The target is a putative zinc-finger domain-containing protein from Amycolatopsis.

Target sequence: MASFCPLGVSAAAYLIGILDETERADFERHIRFCRSCRQEVDDLTPVVRLLQAMKADLATKKRTRNR

Starting nanobody, numbered sequentially along the chain: EVQLVESGGGLVQAGDSLRLSCTASGRLSSNIGMAWFRQAPGKEREFVSVIDMSEGRMDYADSVRGRFSISADSAKNTVYLQMNSLKPEDTAVYYCAVINVDVDPSGDITNIKLHWGQGTQVTVSS

Predicted complex (target, then binder):
């Protein structure tokens, strides 16, 4: 269930690494006390890890193909 | 709107196998992943396995590695979970999820959104 979160940022944005330093610090403080957002981080962590590995593979293939 | 249809749960004995399936439809991104999670009574939902529907890369939680196998039919947006050597500790509601992945023109990920199925019960008796 999506719960009301006063920060208005998402666990996805945090894990992907697109939050600025202030937003990231605020989100990290928030998840100390928000179980819903902590659960979202836990759910997404292995997913983001897989997706980041996919991006690295595509970059490797691009370099190889250009040869 | 995204729709997920799970099936394959049931009651089995320890050591048995089960195969779950899940089909995603609706407003799906060009790049999707599909995943299985589970939630036992009184516990938090935990990750089980994930697959990238484009490249076929997959991962598993340590607790199921070597016993569970994820696979996919990308043409049908369908994921399967083969669960072997089941233990009573595997008893849970198993949730399918589809992961919509948005990318910019450079290929950088700009958003990820999970959509959840209703869940299917798996019960493993001693």
């Amino acid at each position: 269930m999506a719960s009301f979160c006063p920060l208005g940022v998402s666990a996805a944005a945090y894990l992907i690494g697109i939050l600025d330093e202030t937003e990231r610090a605020d989100f990290e403080r928030h998840i100390r006390f928000c179980r819903s957002c902590r659960q979202e981080v836990d759910d997404l962590t292995p997913v983001v890890r897989l997706l980041q590995a996919m991006k690295a593979d595509l970059a490797t293939k691009k370099r190889t193909r250009n040869r | 709107e995204v729709q997920l249809v799970e099936s394959g749960g049931g009651l089995v004995q320890a050591g048995d196998s089960l195969r779950l399936s899940c089909t995603a439809s609706g407003r799906l991104s060009s790049n999707i992943g599909m995943a299985w999670f589970r939630q036992a009574p009184g516990k938090e939902r935990e990750f089980v396995s994930v697959i990238d529907m484009s490249e076929g890369r997959m991962d598993y939680a340590d607790s199921v590695r070597g016993r569970f196998s994820i696979s996919a039919d990308s043409a049908k947006n369908t994921v399967y979970l083969q669960m072997n050597s089941l233990k009573p500790e595997d008893t849970a509601v198993y949730y399918c999820a589809v992961i919509n992945v948005d990318v910019d023109p450079s290929g950088d990920i700009t958003n990820i959104k999970l959509h959840w199925g209703q869940g299917t019960q798996v019960t493993v008796s001693s």

All structures and binding outcomes here are computed predictions, and none has been measured.

The first design carries R57I in the binder's CDR2, and predicted affinity holds level. Arg57 lies against the target's Leu50 and Ala53 and forms a salt bridge with its Asp57. Isoleucine trades these for a nonpolar contact with Met54, apparently an even exchange. The starting nanobody remains the running best.

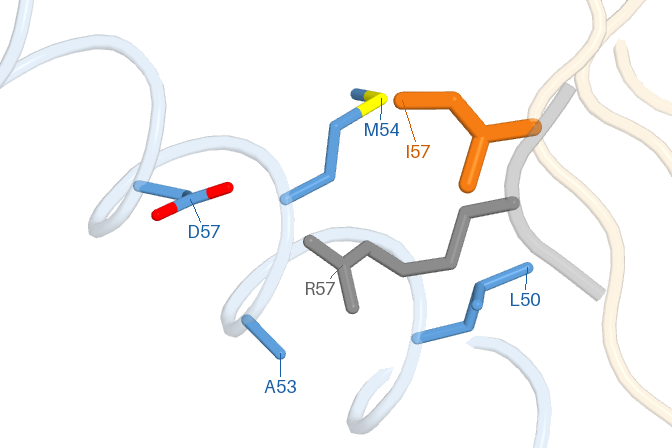
R57I beside target Leu50, Ala53, Met54 and Asp57, with the old side chain gray, the new one orange and the target blue. These views use one predicted model apiece and draw its polar contacts as dashes; some don't hold up in repeat predictions, and the text doesn't count them.

Pairing E55R in CDR2 with T110I in CDR3 is predicted to be harmless but no better, so neither is kept. Arg55 gives up glutamate's salt bridge to target Lys61, retains Met54 and reaches Leu58. Ile110, like threonine, only grazes the target. Binder Asp52 loses target Met54 and binder Ile112 loses Leu51, which may offset any gain.

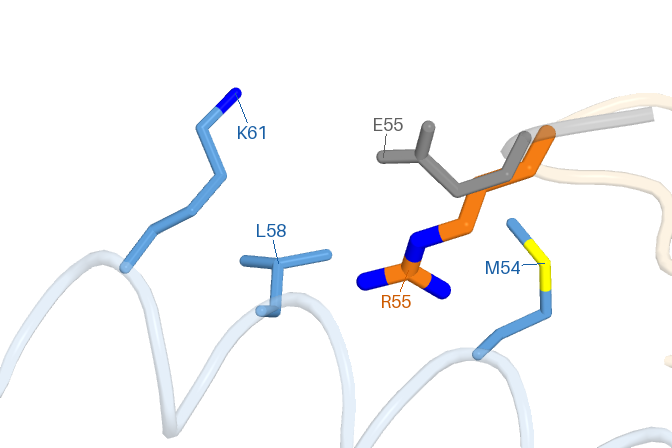
E55R with target Met54, Leu58 and Lys61.

With R57S, the prediction is again about even. The short serine merely brushes target Leu50, and binder Ile112 slips off Leu51. Since even this truncation is tolerated, arginine's salt bridge seems to contribute little overall.

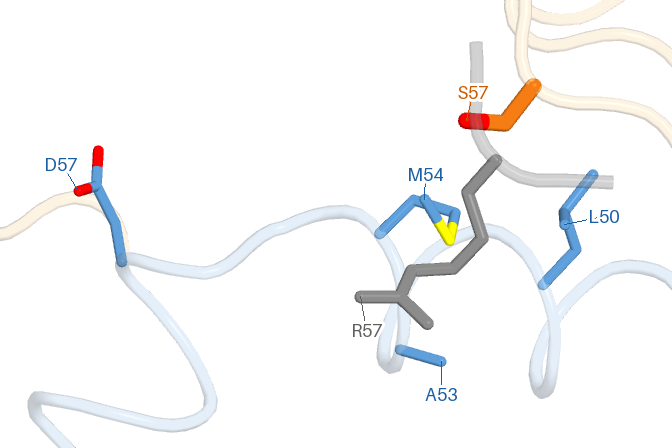
R57S with target Leu50, Ala53, Met54 and Asp57.

I109D, in CDR3, leaves predicted binding about the same. Isoleucine rests on the target's Ile16 and Leu51, nonpolar partners poorly suited to a carboxylate, and aspartate finds no lasting contact. The interface rearranges: binder Arg45 loses its hydrogen bond to the target, and Ile99 and Val101 lose their packing. Meanwhile, binder Phe47 and Val50 gain target Val47, and Asn31 gains Leu58, perhaps compensating. The substitution is not kept.

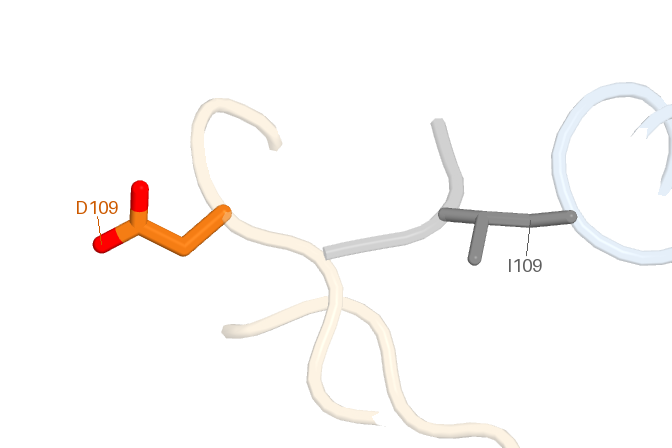
I109D, with the old binder laid onto the new pose and no target residue near enough to draw.

The next design combines R57H with D108S in CDR3 and comes out neither ahead nor behind in the prediction. The salt bridges from binder Arg57 to target Asp57 and from binder Asp108 to target Lys55 both dwindle to glancing contacts. Such charge pairs may be worth little when water competes for both partners.

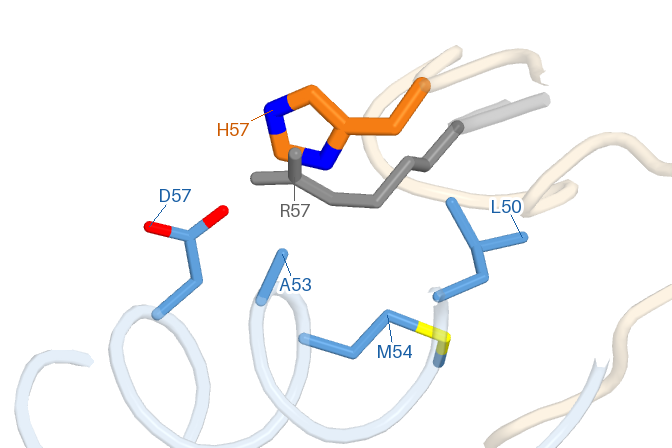
R57H with target Leu50, Ala53, Met54 and Asp57.

E55V and D59S, both in CDR2, together leave predicted affinity unchanged. Val55 meets target Leu58 in place of Met54 and Lys61, while Ser59 skims Leu50, where aspartate had no stable partner. Another salt bridge thus appears dispensable.

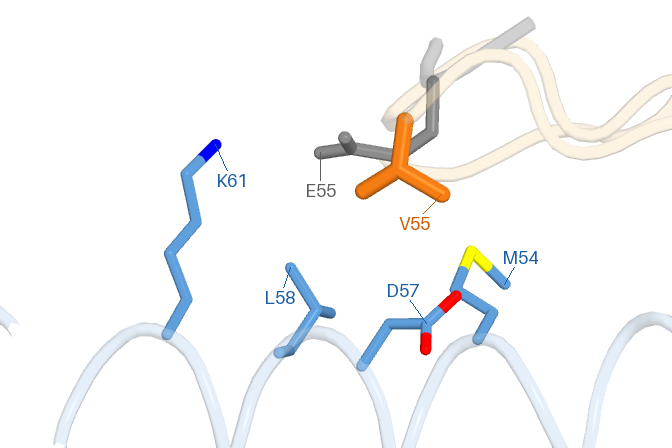
E55V with target Met54, Asp57, Leu58 and Lys61.

R57N is predicted to be neutral. Asparagine, short and uncharged, makes only faint contact with target Leu50 and Met54. In the starting nanobody, position 57 seems indifferent to quite varied chemistry.

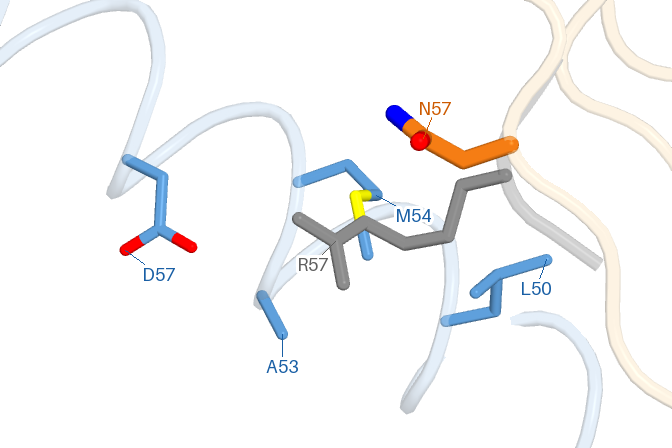
R57N with target Leu50, Ala53, Met54 and Asp57.

A design with D52N in CDR2, plus I99L and I109S in CDR3, is expected to be a weaker binder and is discarded. The original residues touch the target's Met54, Val47 and the Ile16–Leu51 pair, respectively. The variant cannot be placed reliably on the target, so its contacts offer no explanation. No single substitution can be blamed, particularly as position 109 tolerated aspartate.

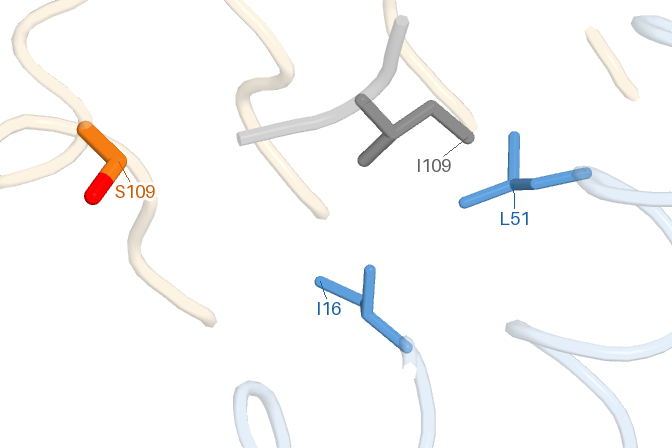
I109S, laid onto the earlier design's pose, with target Ile16 and Leu51.

T110S makes no appreciable difference to predicted binding. Threonine just reaches target Ile18, and serine brushes Ile16 and Ile18. The lost methyl group probably had little surface to bury.

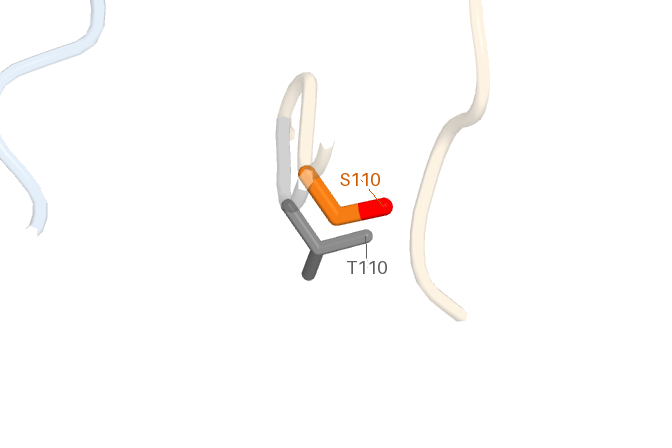
T110S, with no target residue near enough to draw.

Predicted affinity also stays flat with E55Y. The ring lies against target Met54 and Leu58, replacing the Lys61 salt bridge with nonpolar contact. As with arginine and valine here, reaching Leu58 brings no evident advantage.

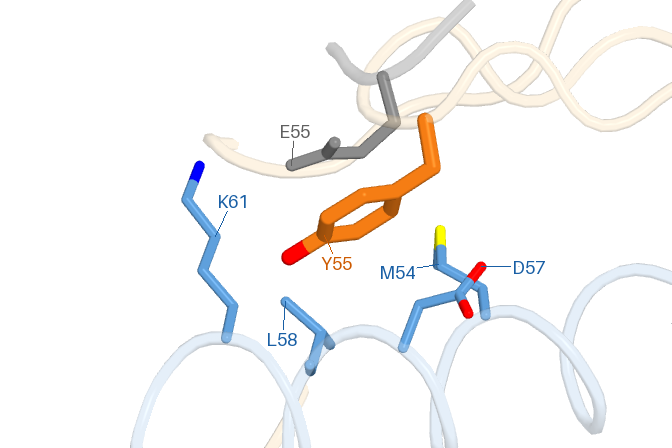
E55Y with target Met54, Asp57, Leu58 and Lys61.

T110V is predicted to be harmless, without being helpful. Replacing the hydroxyl with a methyl leaves only light contact with target Ile16 and Ile18, suggesting a peripheral position. Nearby, binder Ile112 gains target Val48 while binder Val101 loses Leu51.

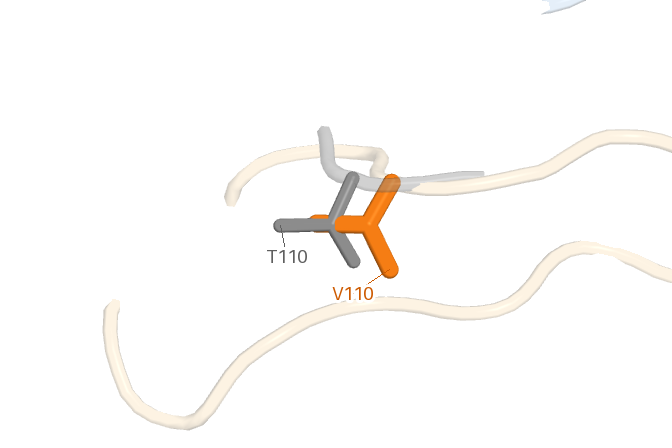
T110V, with no target residue near enough to draw.

V50W, in CDR2, finishes level in the prediction, so the starting nanobody is still the running best. The much larger tryptophan has the same partner as valine, target Leu50. Binder Ile32 takes over target Leu51 from Val101, and Ile112 adds Leu44 and Val48. The interface seems to accommodate the bulk without profiting from it.

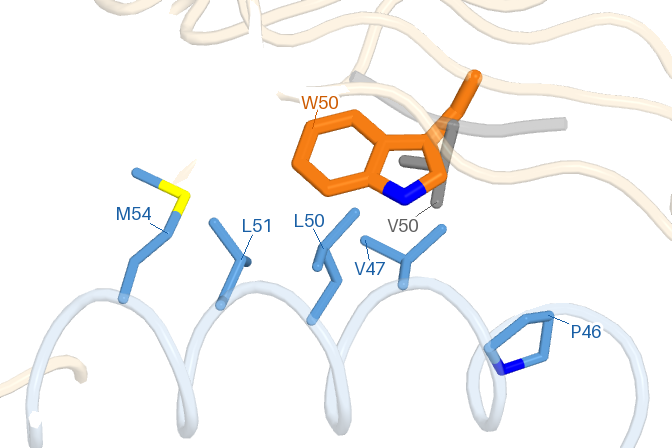
V50W with target Pro46, Val47, Leu50, Leu51 and Met54.

Together, V50I and M58T in CDR2 and I112L in CDR3 are predicted to strengthen binding. Ile50, one carbon larger than valine, keeps target Leu50 and adds Val47. Leu112 keeps target Ile16 but exchanges Leu51 for Leu44 and Val47, and binder Leu114 gains Asp43. Thr58 gives up methionine's slight touch on Leu50. Closer aliphatic packing around the target's Val47 is a plausible cause, though the individual contributions cannot be separated. This design becomes the running best.

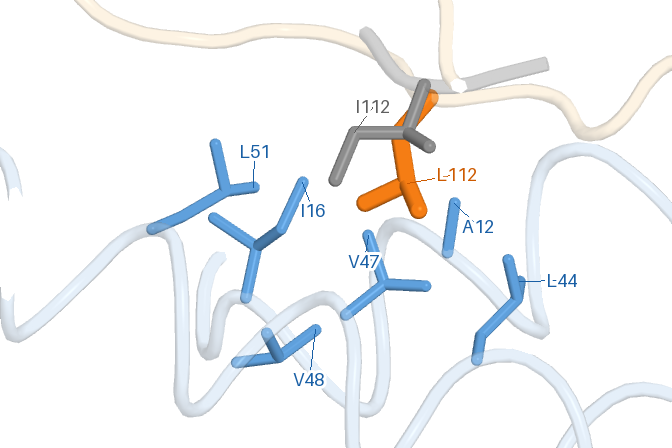
I112L with target Ala12, Ile16, Leu44, Val47, Val48 and Leu51.

On that background, L112M is predicted to weaken binding. Methionine keeps target Ile16 but leaves Leu44 and Val47 for Ala12 and Val48. Binder Leu114 and framework Trp116 both lose target Asp43, and new contacts from binder Glu44 and Ile109 apparently fail to compensate. A branched side chain may fit this site better than a long, flexible one. Leu112 stays.

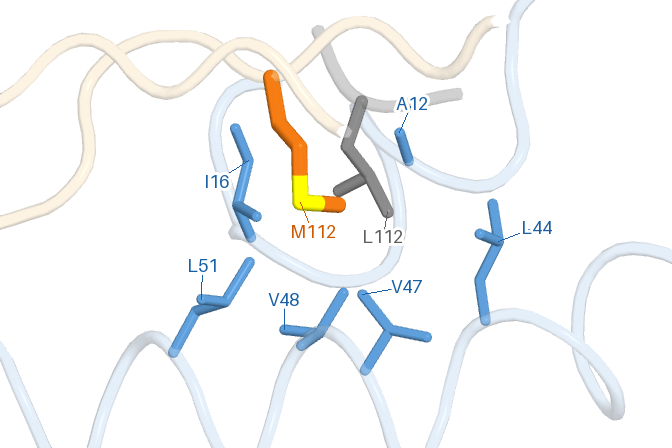
L112M with target Ala12, Ile16, Leu44, Val47, Val48 and Leu51.

With N31S in CDR1 and D52S in CDR2, predicted affinity rises. Position 31 makes no persistent contact before or after. Asp52 presses against target Leu50 and Met54, whereas serine touches them lightly. Removing a charge from this nonpolar surface may lower the cost of shedding water, but neither substitution is tested alone. Both enter the running best.

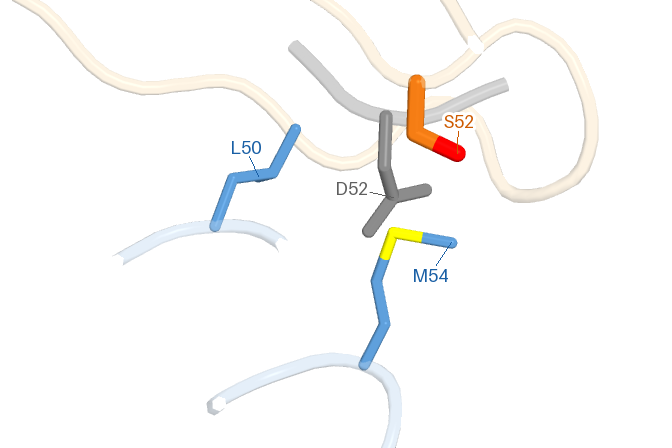
D52S with target Leu50 and Met54.

R57I is now tried again, and it comes out ahead in the prediction. Arginine's salt bridge to target Asp57 goes, but isoleucine lies along Leu50, Ala53, Met54 and Asp57, a broader footprint than it had in the first design. Binder Ile50 gains target Pro46 and Ser52 settles against Leu50, while Glu55 leaves Met54 and is no longer close to the like-charged Asp57. The intervening substitutions may have made room for isoleucine to seat properly, so a neutral substitution can be worth retesting once its neighbors change. It is carried forward.

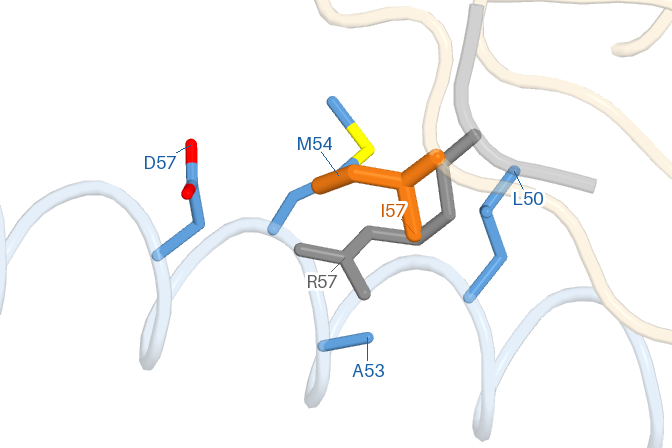
R57I in the revised binder, with target Leu50, Ala53, Met54 and Asp57.

With I50F, predicted affinity falls sharply. Phenylalanine keeps target Leu50 and reaches Met54 but abandons Pro46 and Val47. Binder Ser52 loses Leu50 and Met54, and framework Arg45 loses its backbone hydrogen bond to target Gln39. Binder Asp59 and Leu112 gain some packing, evidently too little. Size alone is an incomplete explanation, since the starting nanobody tolerated tryptophan here. More likely, the ring disrupts the fit that has since developed around isoleucine, which is retained.

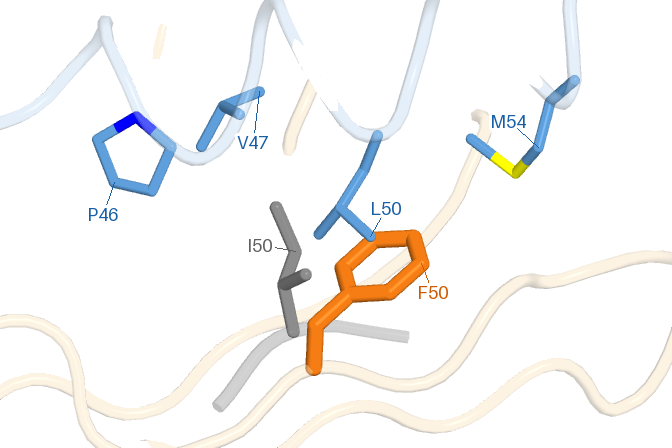
I50F with target Pro46, Val47, Leu50 and Met54.

The CDR3 substitutions I99T, T110E and L112V together produce no clear change in predicted binding. Thr99, branched like isoleucine, still meets target Val47, and Glu110 stays on the fringe by Ile16 and Ile18. Val112 keeps Ile16 and Val47, swapping Leu51 for Ala12 and Leu44, while binder Leu114 gains Val47. Preserved coverage of the target's Val47 may explain the tolerance. The running best stands.

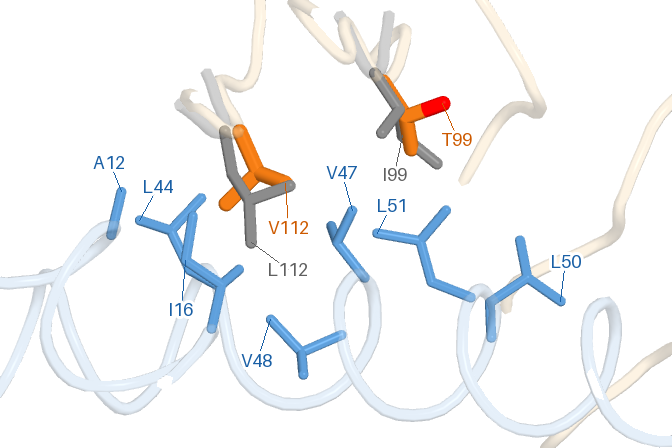
L112V and I99T with target Ala12, Ile16, Leu44, Val47, Val48, Leu50 and Leu51.

The best design overall carries N31S, V50I, D52S, R57I, M58T and I112L. It is expected to be a much stronger binder than the starting nanobody, although its modelled interface is only moderately certain.

Final sequence: EVQLVESGGGLVQAGDSLRLSCTASGRLSSSIGMAWFRQAPGKEREFVSIISMSEGITDYADSVRGRFSISADSAKNTVYLQMNSLKPEDTAVYYCAVINVDVDPSGDITNLKLHWGQGTQVTVSS

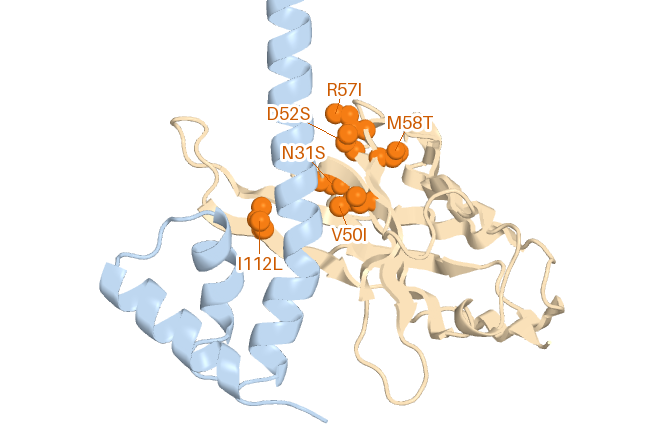
The final complex, with the target pale blue, the binder pale orange and the substituted side chains as orange spheres.

For this target, the predictions favor branched aliphatic side chains covering the helical surface formed by its Ile16, Leu44, Pro46, Val47, Leu50, Leu51, Ala53 and Met54. In the binder's CDR2, that means isoleucine at 50 and, alongside a small, uncharged Ser52, isoleucine at 57. In CDR3, it means a branched residue such as leucine at 112, with Ile99, Ile109 and Leu114 completing the patch. The binder's framework, never varied here, also contributes: Phe47 meets target Pro46, Phe37 and Trp116 flank Asp43, and Arg45 bonds to Gln39 and Asp43.

Binder positions 55 and 110 accept varied side chains without predicted gain, and the original salt bridges from 55, 57 and 108 appear expendable. The predictions argue against phenylalanine at 50 in the refined interface, methionine at 112, and the combination of D52N, I99L and I109S. Both of the harmful single substitutions withdraw a side chain from the target's Val47, making close nonpolar contact there a priority to preserve.